A phenylalanine on a helix, with a tyrosine and several aliphatic side chains nearby, marks this site on a polymerase nucleotidyl transferase domain-containing protein from Pseudomonadota. Beside that nonpolar surface lies a cluster of aspartates. The binder is a nanobody of 120 residues. All structures and outcomes here are computed rather than measured, with the effect of each substitution inferred from a predicted complex.

The target sequence is: MPELALERLDMQPQHLALLRELLHQHLPQAEVWAYGSRVNGDGHEASDLDLVVRQPADPKQETPALWEMKEALVESNLPIRVDVVDWAHIPASFHREIERAYVVVQTGSGDA

The starting nanobody is: DVQLVESGGGLVQPGGSLRLSCAASGDTSGINRTGWYRQAPGKQRELVATILIDGSTQYADSVKGRFTISRDNAKNTVYLQMNSLRPEDTAVYYCNAKVIQPGLGFSYYWGQGTLVTVSS

Structure prediction before any mutation:
Amino acid sequence: MPELALERLDMQPQHLALLRELLHQHLPQAEVWAYGSRVNGDGHEASDLDLVVRQPADPKQETPALWEMKEALVESNLPIRVDVVDWAHIPASFHREIERAYVVVQTGSGDA
Amino acid sequence: DVQLVESGGGLVQPGGSLRLSCAASGDTSGINRTGWYRQAPGKQRELVATILIDGSTQYADSVKGRFTISRDNAKNTVYLQMNSLRPEDTAVYYCNAKVIQPGLGFSYYWGQGTLVTVSS
């Protein structure tokens, strides 16, 4: 199953709540997935948080204002290094790796 | 596996420039992040700059405006252009790659390092 339940994301609830608030405030229309060590059971408190942002209507389009969201993460109290990449700017082989297992953090389609 | 080989280190006077190269070989298609770290004698290894698979970059505050990380995908090589070098930039510089693996984890690979000495 490529999409995993939110409970599979290895992240303290207060940190997840802060992350989701920042994503919704800055990128309310973007779909955001988590992948990597915090999703596959290899996570620990010092692990990076790996995110990819997608435009749900057209995943080939870059996400505007991604720079502003990254700045908000740096300025926040979130004590985790966050690597954020734009789905539109990564190769198809990497799309396939992410699609093997991910957690949806934000759907982006106005479901907020 | 991924192998990383750094080059371009050397002795340079304050105010000078160097360009470091990190050539990647092996299974490079899964590289998520490549970064430069440095370690001065008696100090902990510290982040200098990173470049992610989507091309976005991040720098340590101490090098912003002086160092530039870049990538040539055709050569599987990441560069660190170091300008306006200072004695405190003296360190062994290491390349690191964060690589996504089958089974959805990350493995981390390090080069052996290249020495940069900034001295009058």
């Amino acid at each position: 199953m490529p999409e995993l339940a939110l409970e599979r994301l290895d992240m303290q609830p207060q940190h997840l709540a802060l992350l989701r608030e920042l994503l919704h405030q800055h990128l309310p229309q973007a779909e955001v997935w988590a992948y990597g060590s915090r999703v596959n059971g290899d996570g620990h408190e010092a692990s990076d948080l790996d995110l990819v942002v997608r435009q749900p209507a057209d995943p080939k389009q870059e996400t505007p204002a991604l720079w502003e969201m990254k700045e908000a993460l740096v300025e926040s109290n979130l004590p985790i290094r966050v690597d954020v990449v734009d789905w539109a700017h990564i190769p198809a082989s990497f799309h396939r790796e992410i699609e093997r297992a991910y957690v949806v953090v934000q759907t982006g389609s106005g479901d907020a | 596996d991924v192998q990383l080989v750094e080059s371009g280190g050397g002795l340079v006077q304050p105010g000078g420039s160097l360009r470091l190269s990190c050539a990647a070989s092996g299974d490079t298609s899964g590289i998520n992040r490549t970064g430069w770290y440095r370690q001065a004698p008696g100090k902990q290894r510290e982040l200098v700059a990173t470049i992610l698979i989507d091309g976005s970059t991040q720098y340590a505050d101490s090098v912003k405006g002086r160092f530039t990380i870049s990538r040539d995908n055709a050569k599987n090589t990441v560069y660190l252009q170091m300008n306006s070098l200072r004695p405190e930039d003296t360190a062994v510089y290491y390349c690191n790659a964060k690589v996504i693996q089958p089974g959805l984890g990350f493995s981390y690979y390090w080069g052996q390092g290249t020495l940069v000495t900034v001295s009058s």

Numbering runs sequentially along each chain and follows no antibody scheme. At the start, binder residues N32 in CDR1, I53 in CDR2 and I100 in CDR3 converge on the phenylalanine, target F94, while binder R33 and K98 form salt bridges with the aspartates. Each step makes a substitution in the baseline, the best design so far.

The first step is L52->F in CDR2, where the leucine rests against the target's strand residues D83 and V85. The variant is predicted to be a far weaker hit than the baseline. It has no reliably modelled position on the target, so its contacts are unknown. A broad, rigid ring may fit poorly where leucine lies against the strand.

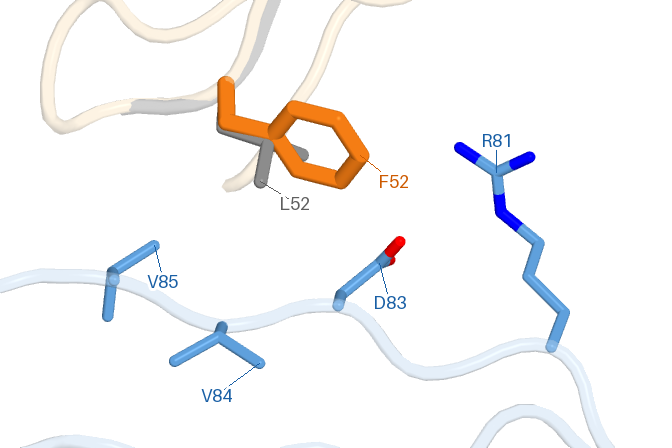
L52->F is overlaid on the earlier pose, with the old side chain gray, the new one orange, and target R81, D83, V84 and V85 blue. Each close-up shows one of several predicted models, with close polar atoms joined by dashes; only those that persist from model to model count as bonds in the text.

Next door, I53->L alters a side chain that touches target I90, P91 and F94. In silico, affinity declines sharply relative to the baseline, and no dependable binding arrangement emerges. Because the two residues are isomers, shape is the likely issue: leucine branches one carbon farther from the backbone.

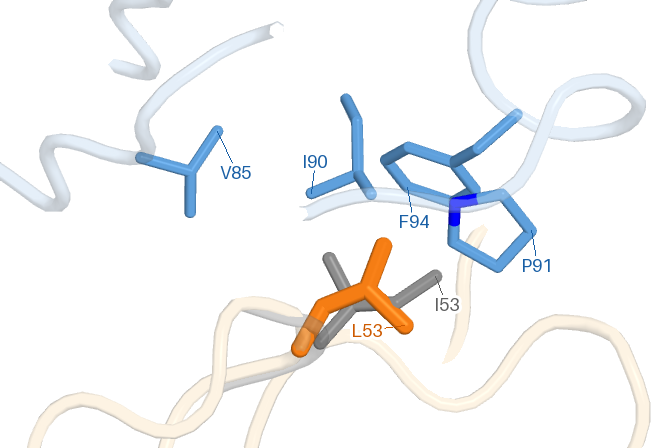
I53->L is shown beside target V85, I90, P91 and F94.

In CDR1, G30->L replaces a glycine that only grazes target F94. The variant's predicted binding outperforms the baseline, and the substitution is carried forward. L30 lies against the F94 ring, probably covering nonpolar surface that glycine, lacking a side chain, leaves open.

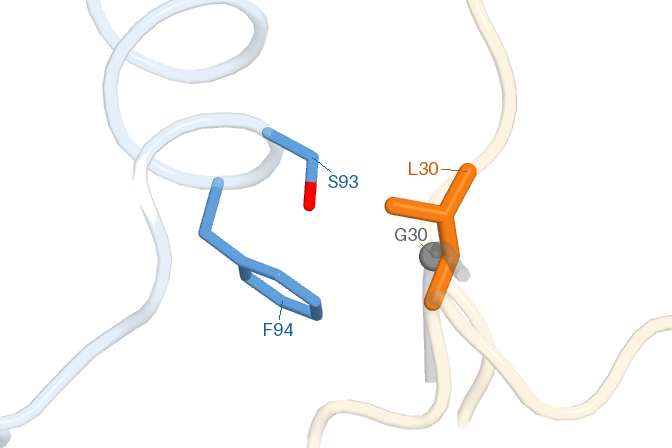
G30->L is shown with target S93 and F94.

I100->V shortens a CDR3 residue that, in this baseline, contacts target F94 and E97. The modelled association is disfavored relative to the baseline. Valine keeps the same partners, but binder L104 loses contact with target A101. The smaller side chain may fill its space less well and let the loop shift.

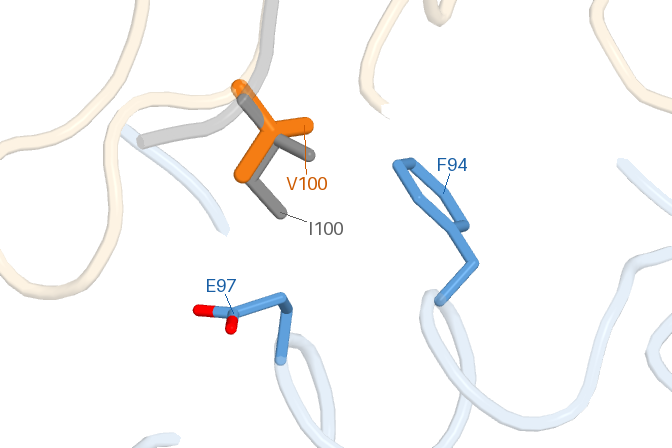
I100->V appears with target F94 and E97.

D54->F changes a CDR2 aspartate that lies against target V85 and H89 and hydrogen-bonds to the backbone of target D86. This binder is computed to be a much weaker hit than the baseline, and its placement is uncertain. A phenyl ring cannot accept that hydrogen bond, and its hydrophobic surface apparently offers no compensation.

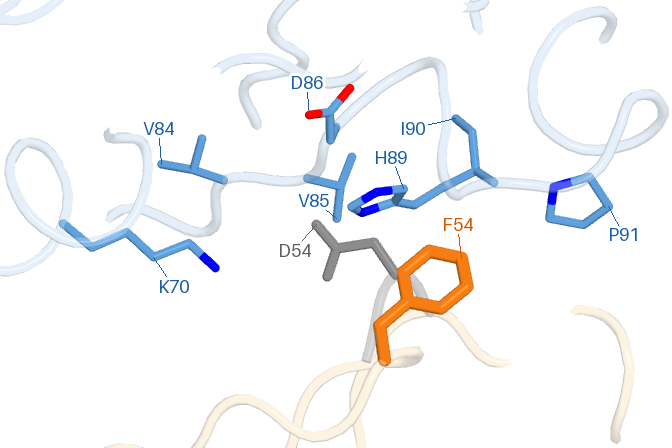
D54->F is shown among target residues including V85, D86 and H89.

I53->Y puts an aromatic ring in place of the binder isoleucine that meets target I90, P91 and F94. Predicted affinity falls far below that of the baseline. No trustworthy complex results, which suggests that tyrosine is too large or too flat for this spot.

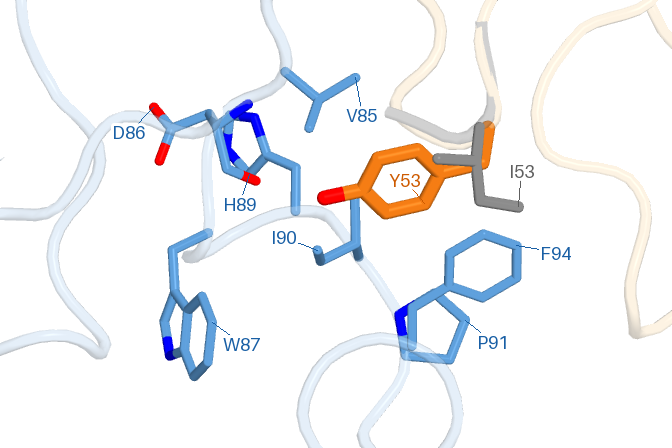
I53->Y is overlaid on the earlier pose, near target W87, I90, P91 and F94.

In CDR3, G103->I adds a side chain where glycine skims target N40, E97 and R100. Modelled binding parallels the baseline, so glycine stays. I103 hydrogen-bonds to target N40, but through its backbone, and the added side chain seems to find nothing useful to cover.

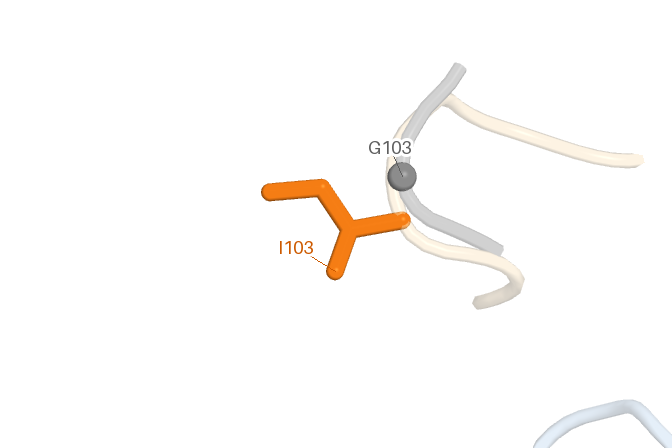
G103->I is shown with no target residue near enough to draw.

D54->Q exchanges the binder aspartate, bonded to the target D86 backbone beside V85 and H89, for a longer, neutral amide. The predicted association is strongly disfavored relative to the baseline, and the binder cannot be placed with confidence. Glutamine can accept hydrogen bonds, so polarity alone seems insufficient. Aspartate's reach or charge probably matters too.

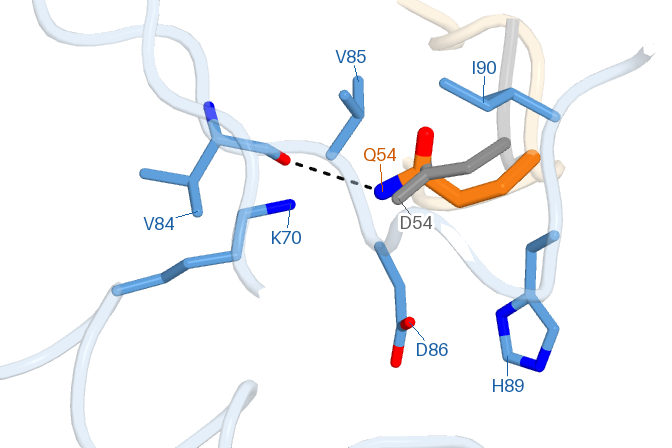
D54->Q appears near target K70, V85, D86 and H89.

D54->A trims the same residue to a methyl group, removing the carboxylate that meets the target D86 backbone. The variant is expected to be a far weaker hit than the baseline, and its contacts cannot be reliably assigned. Since alanine is unlikely to crowd anything, the simplest reading of all three replacements is that the short carboxylate itself is needed.

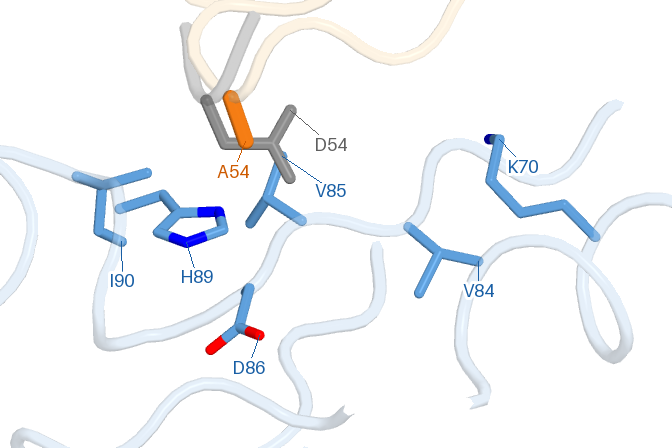
D54->A is drawn with target residues including K70, V85, D86 and H89.

I53->T places a small, hydroxyl-bearing residue where the binder touches target I90, P91 and F94. In silico, affinity drops steeply from the baseline. Threonine still reaches I90 and F94 but not P91, and binder L104 parts from target A101. Threonine branches at the beta carbon as isoleucine does, so a likely cost is holding a hydroxyl against nonpolar surface.

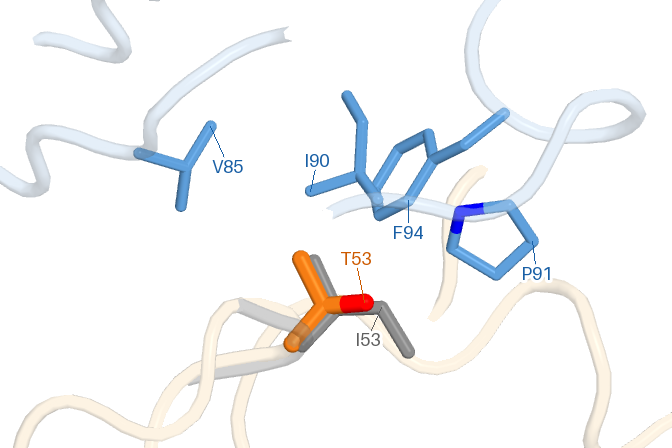
I53->T is shown against target V85, I90, P91 and F94.

L52->G removes the binder side chain that covers target D83 and V85. Predicted binding underperforms the baseline by a wide margin, with no well-defined complex. Glycine gives up the packing and may also loosen CDR2. Together with the phenylalanine result, this suggests a need for something of leucine's size and shape.

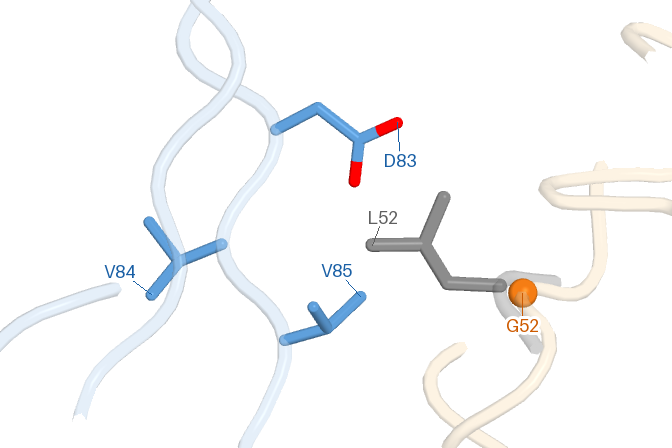
L52->G is shown with target D83, V84 and V85.

S56->W replaces a CDR2 serine that hydrogen-bonds to target K70. The computed association is disfavored relative to the baseline. Tryptophan leans on target W67 and K70, while binder D54 gains a salt bridge to K70 and loses contact with target H89. The new interactions apparently fail to repay the lost hydrogen bond and the disturbance around D54.

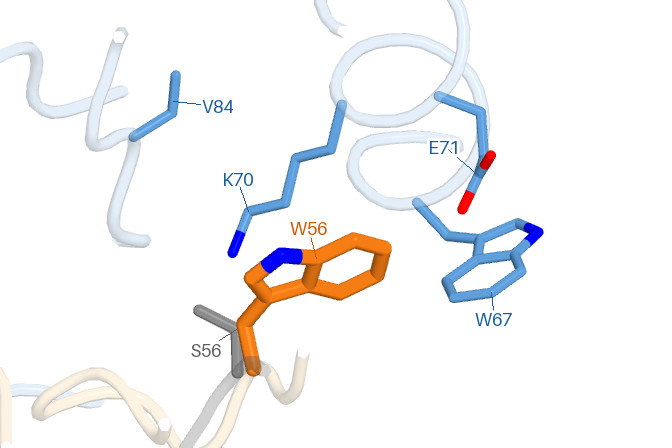
S56->W appears with target W67, K70, E71 and V84.

R33->E reverses a charge in CDR1. The arginine forms salt bridges with target D48 and D83 while lying against the like-charged target R81. The variant is predicted to be a far weaker hit than the baseline and finds no convincing position. Glutamate might suit R81, but it presumably trades attraction to the aspartates for repulsion.

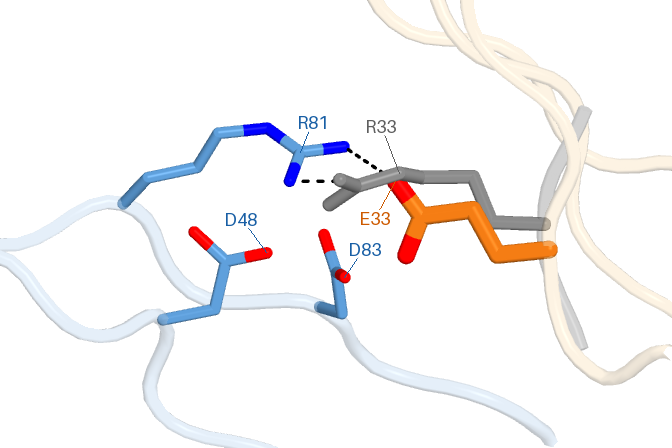
R33->E is shown with target D48, R81 and D83.

I53->V takes one carbon from the binder residue facing target I90, P91 and F94. In silico, affinity improves over the baseline, and valine is carried forward with L30. V53 touches I90 and F94 but not P91, and binder N32 no longer rests on F94, so the contacts do not explain the gain. The series suggests a preference for a compact, nonpolar, beta-branched residue. Threonine has nearly valine's shape and also misses P91, which further implicates its hydroxyl.

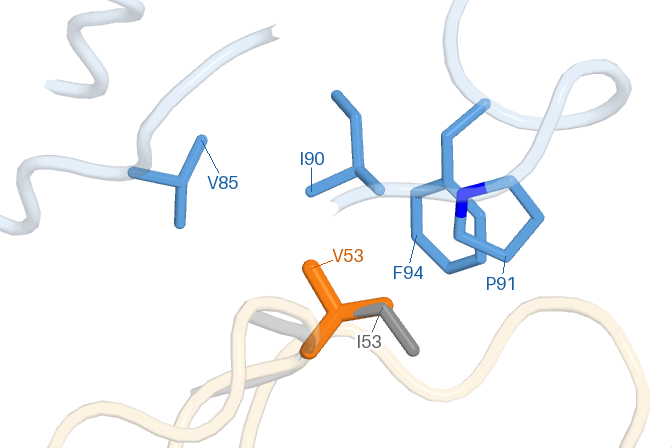
I53->V is drawn beside target V85, I90, P91 and F94.

F106->T removes a CDR3 ring that sits on target G36 and D50. Predicted binding parallels the baseline, and phenylalanine is retained. Threonine only brushes target S37, binder Y108 gains a hydrogen bond to target D48, and binder I100 loses touch with target E97. These changes may offset one another, or the ring may contribute little.

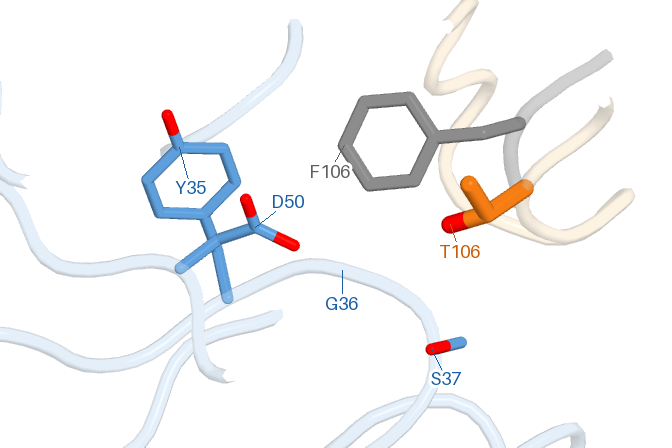
F106->T appears with target Y35, G36, S37 and D50.

I100->L moves the branch point of the CDR3 side chain that contacts target F94 and E97. The modelled association is favored over the baseline, and leucine joins L30 and V53 in the new baseline. L100 lies against target Y35 and F94, while binder N32 regains target F94 and binder V53 reaches target P91. Leucine's shape probably suits the aromatic pair and lets the neighboring loops settle closer.

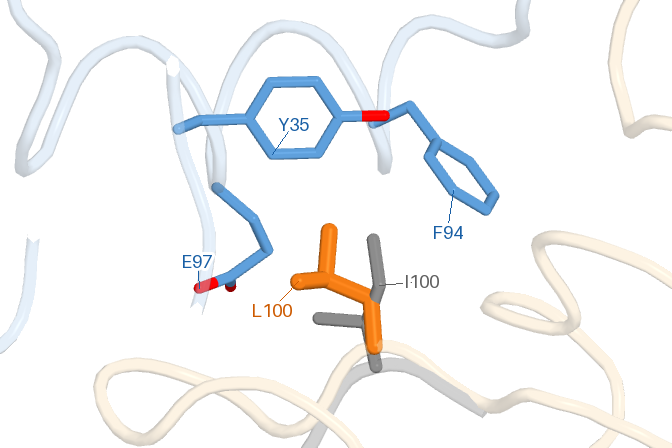
I100->L is shown with target Y35, F94 and E97.

L100->Y introduces a ring where that leucine meets target Y35 and F94. This binder is computed to be a much weaker hit than the baseline. Y100 contacts target F94 and E97 but not Y35. Binder L104 loses its backbone hydrogen bond to target N40, although binder Q58 gains a hydrogen bond to target R81. The larger side chain plausibly displaces CDR3.

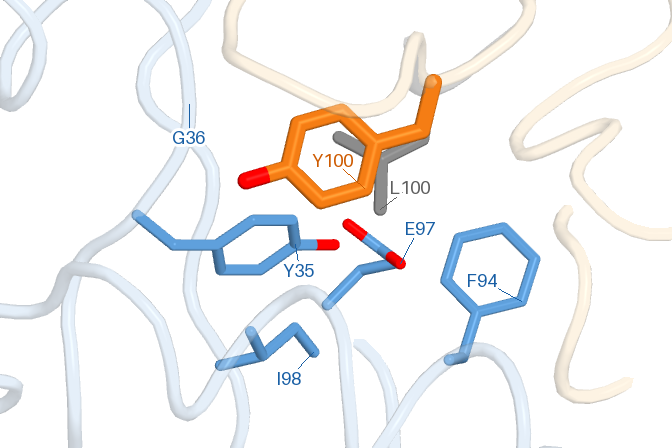
L100->Y is drawn among target Y35, G36, F94, E97 and I98.

S29->G alters a CDR1 serine whose backbone hydrogen-bonds to target S93. Predicted affinity is on par with the baseline, which keeps serine. Glycine makes only glancing contact with target S93 and F94, suggesting that the hydrogen bond adds little.

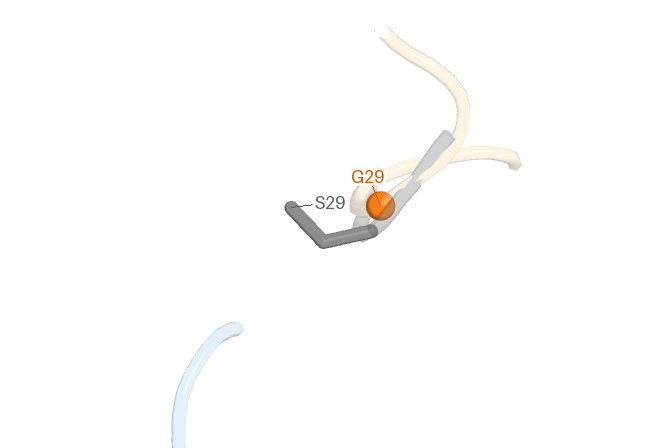
S29->G is shown without target residues, none being close enough to draw.

R33->N puts a short, neutral amide in place of the binder arginine that pairs with target D48 and D83 alongside R81. Modelled binding greatly underperforms the baseline, and the arrangement of the complex is uncertain. Because a neutral replacement also fares badly, repulsion is unlikely to be the whole explanation for glutamate. Loss of the long, positive side chain fits both.

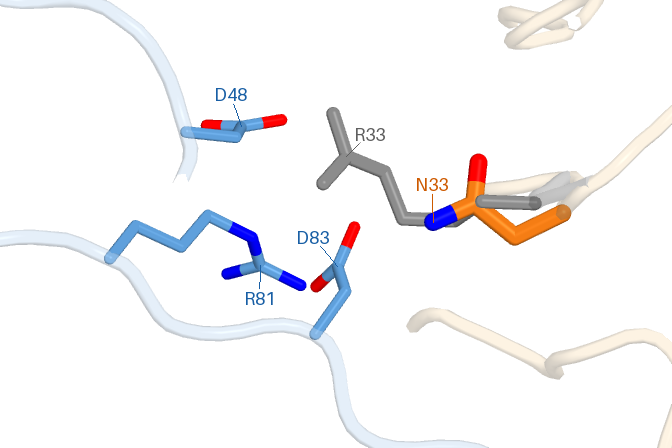
R33->N is overlaid on the earlier pose, with target D48, R81 and D83.

The best design overall carries G30->L/I53->V/I100->L. It is predicted to bind far better than the starting nanobody, and its interface is modelled with confidence.

Its sequence is: DVQLVESGGGLVQPGGSLRLSCAASGDTSLINRTGWYRQAPGKQRELVATILVDGSTQYADSVKGRFTISRDNAKNTVYLQMNSLRPEDTAVYYCNAKVLQPGLGFSYYWGQGTLVTVSS

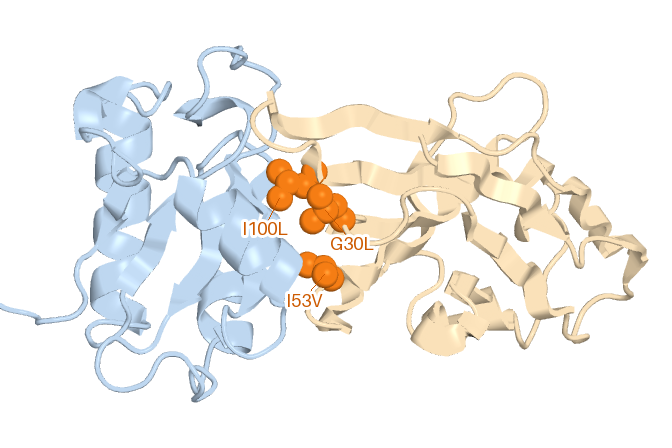
The final complex shows the target in pale blue and the binder in pale orange, with the side chains of G30->L/I53->V/I100->L as orange spheres.

The predictions favor a binder that surrounds target F94 with closely fitted aliphatic side chains: leucine at binder position 30, valine at 53 against target I90 and P91, and leucine at 100 beside target Y35. Shape counts as well as hydrophobicity, since exchanging isoleucine for leucine helps at 100 and is very costly at 53. Along the target strand, they favor binder L52 on D83 and V85, and binder D54 at the backbone of D86, with a small hydrogen-bonding residue, S56, facing target K70.

The acidic cluster appears to want long, positive side chains. Binder R33 pairs with target D48 and D83, and binder K98 with these and D50, although K98 is untested by substitution. Binder positions 29, 103 and 106 each tolerate the one replacement tried, without gain. The predictions argue against aromatic bulk at binder positions 52, 53, 54, 56 and 100, a hydroxyl at 53, smaller side chains at 52 or 100, and giving up either R33 or D54.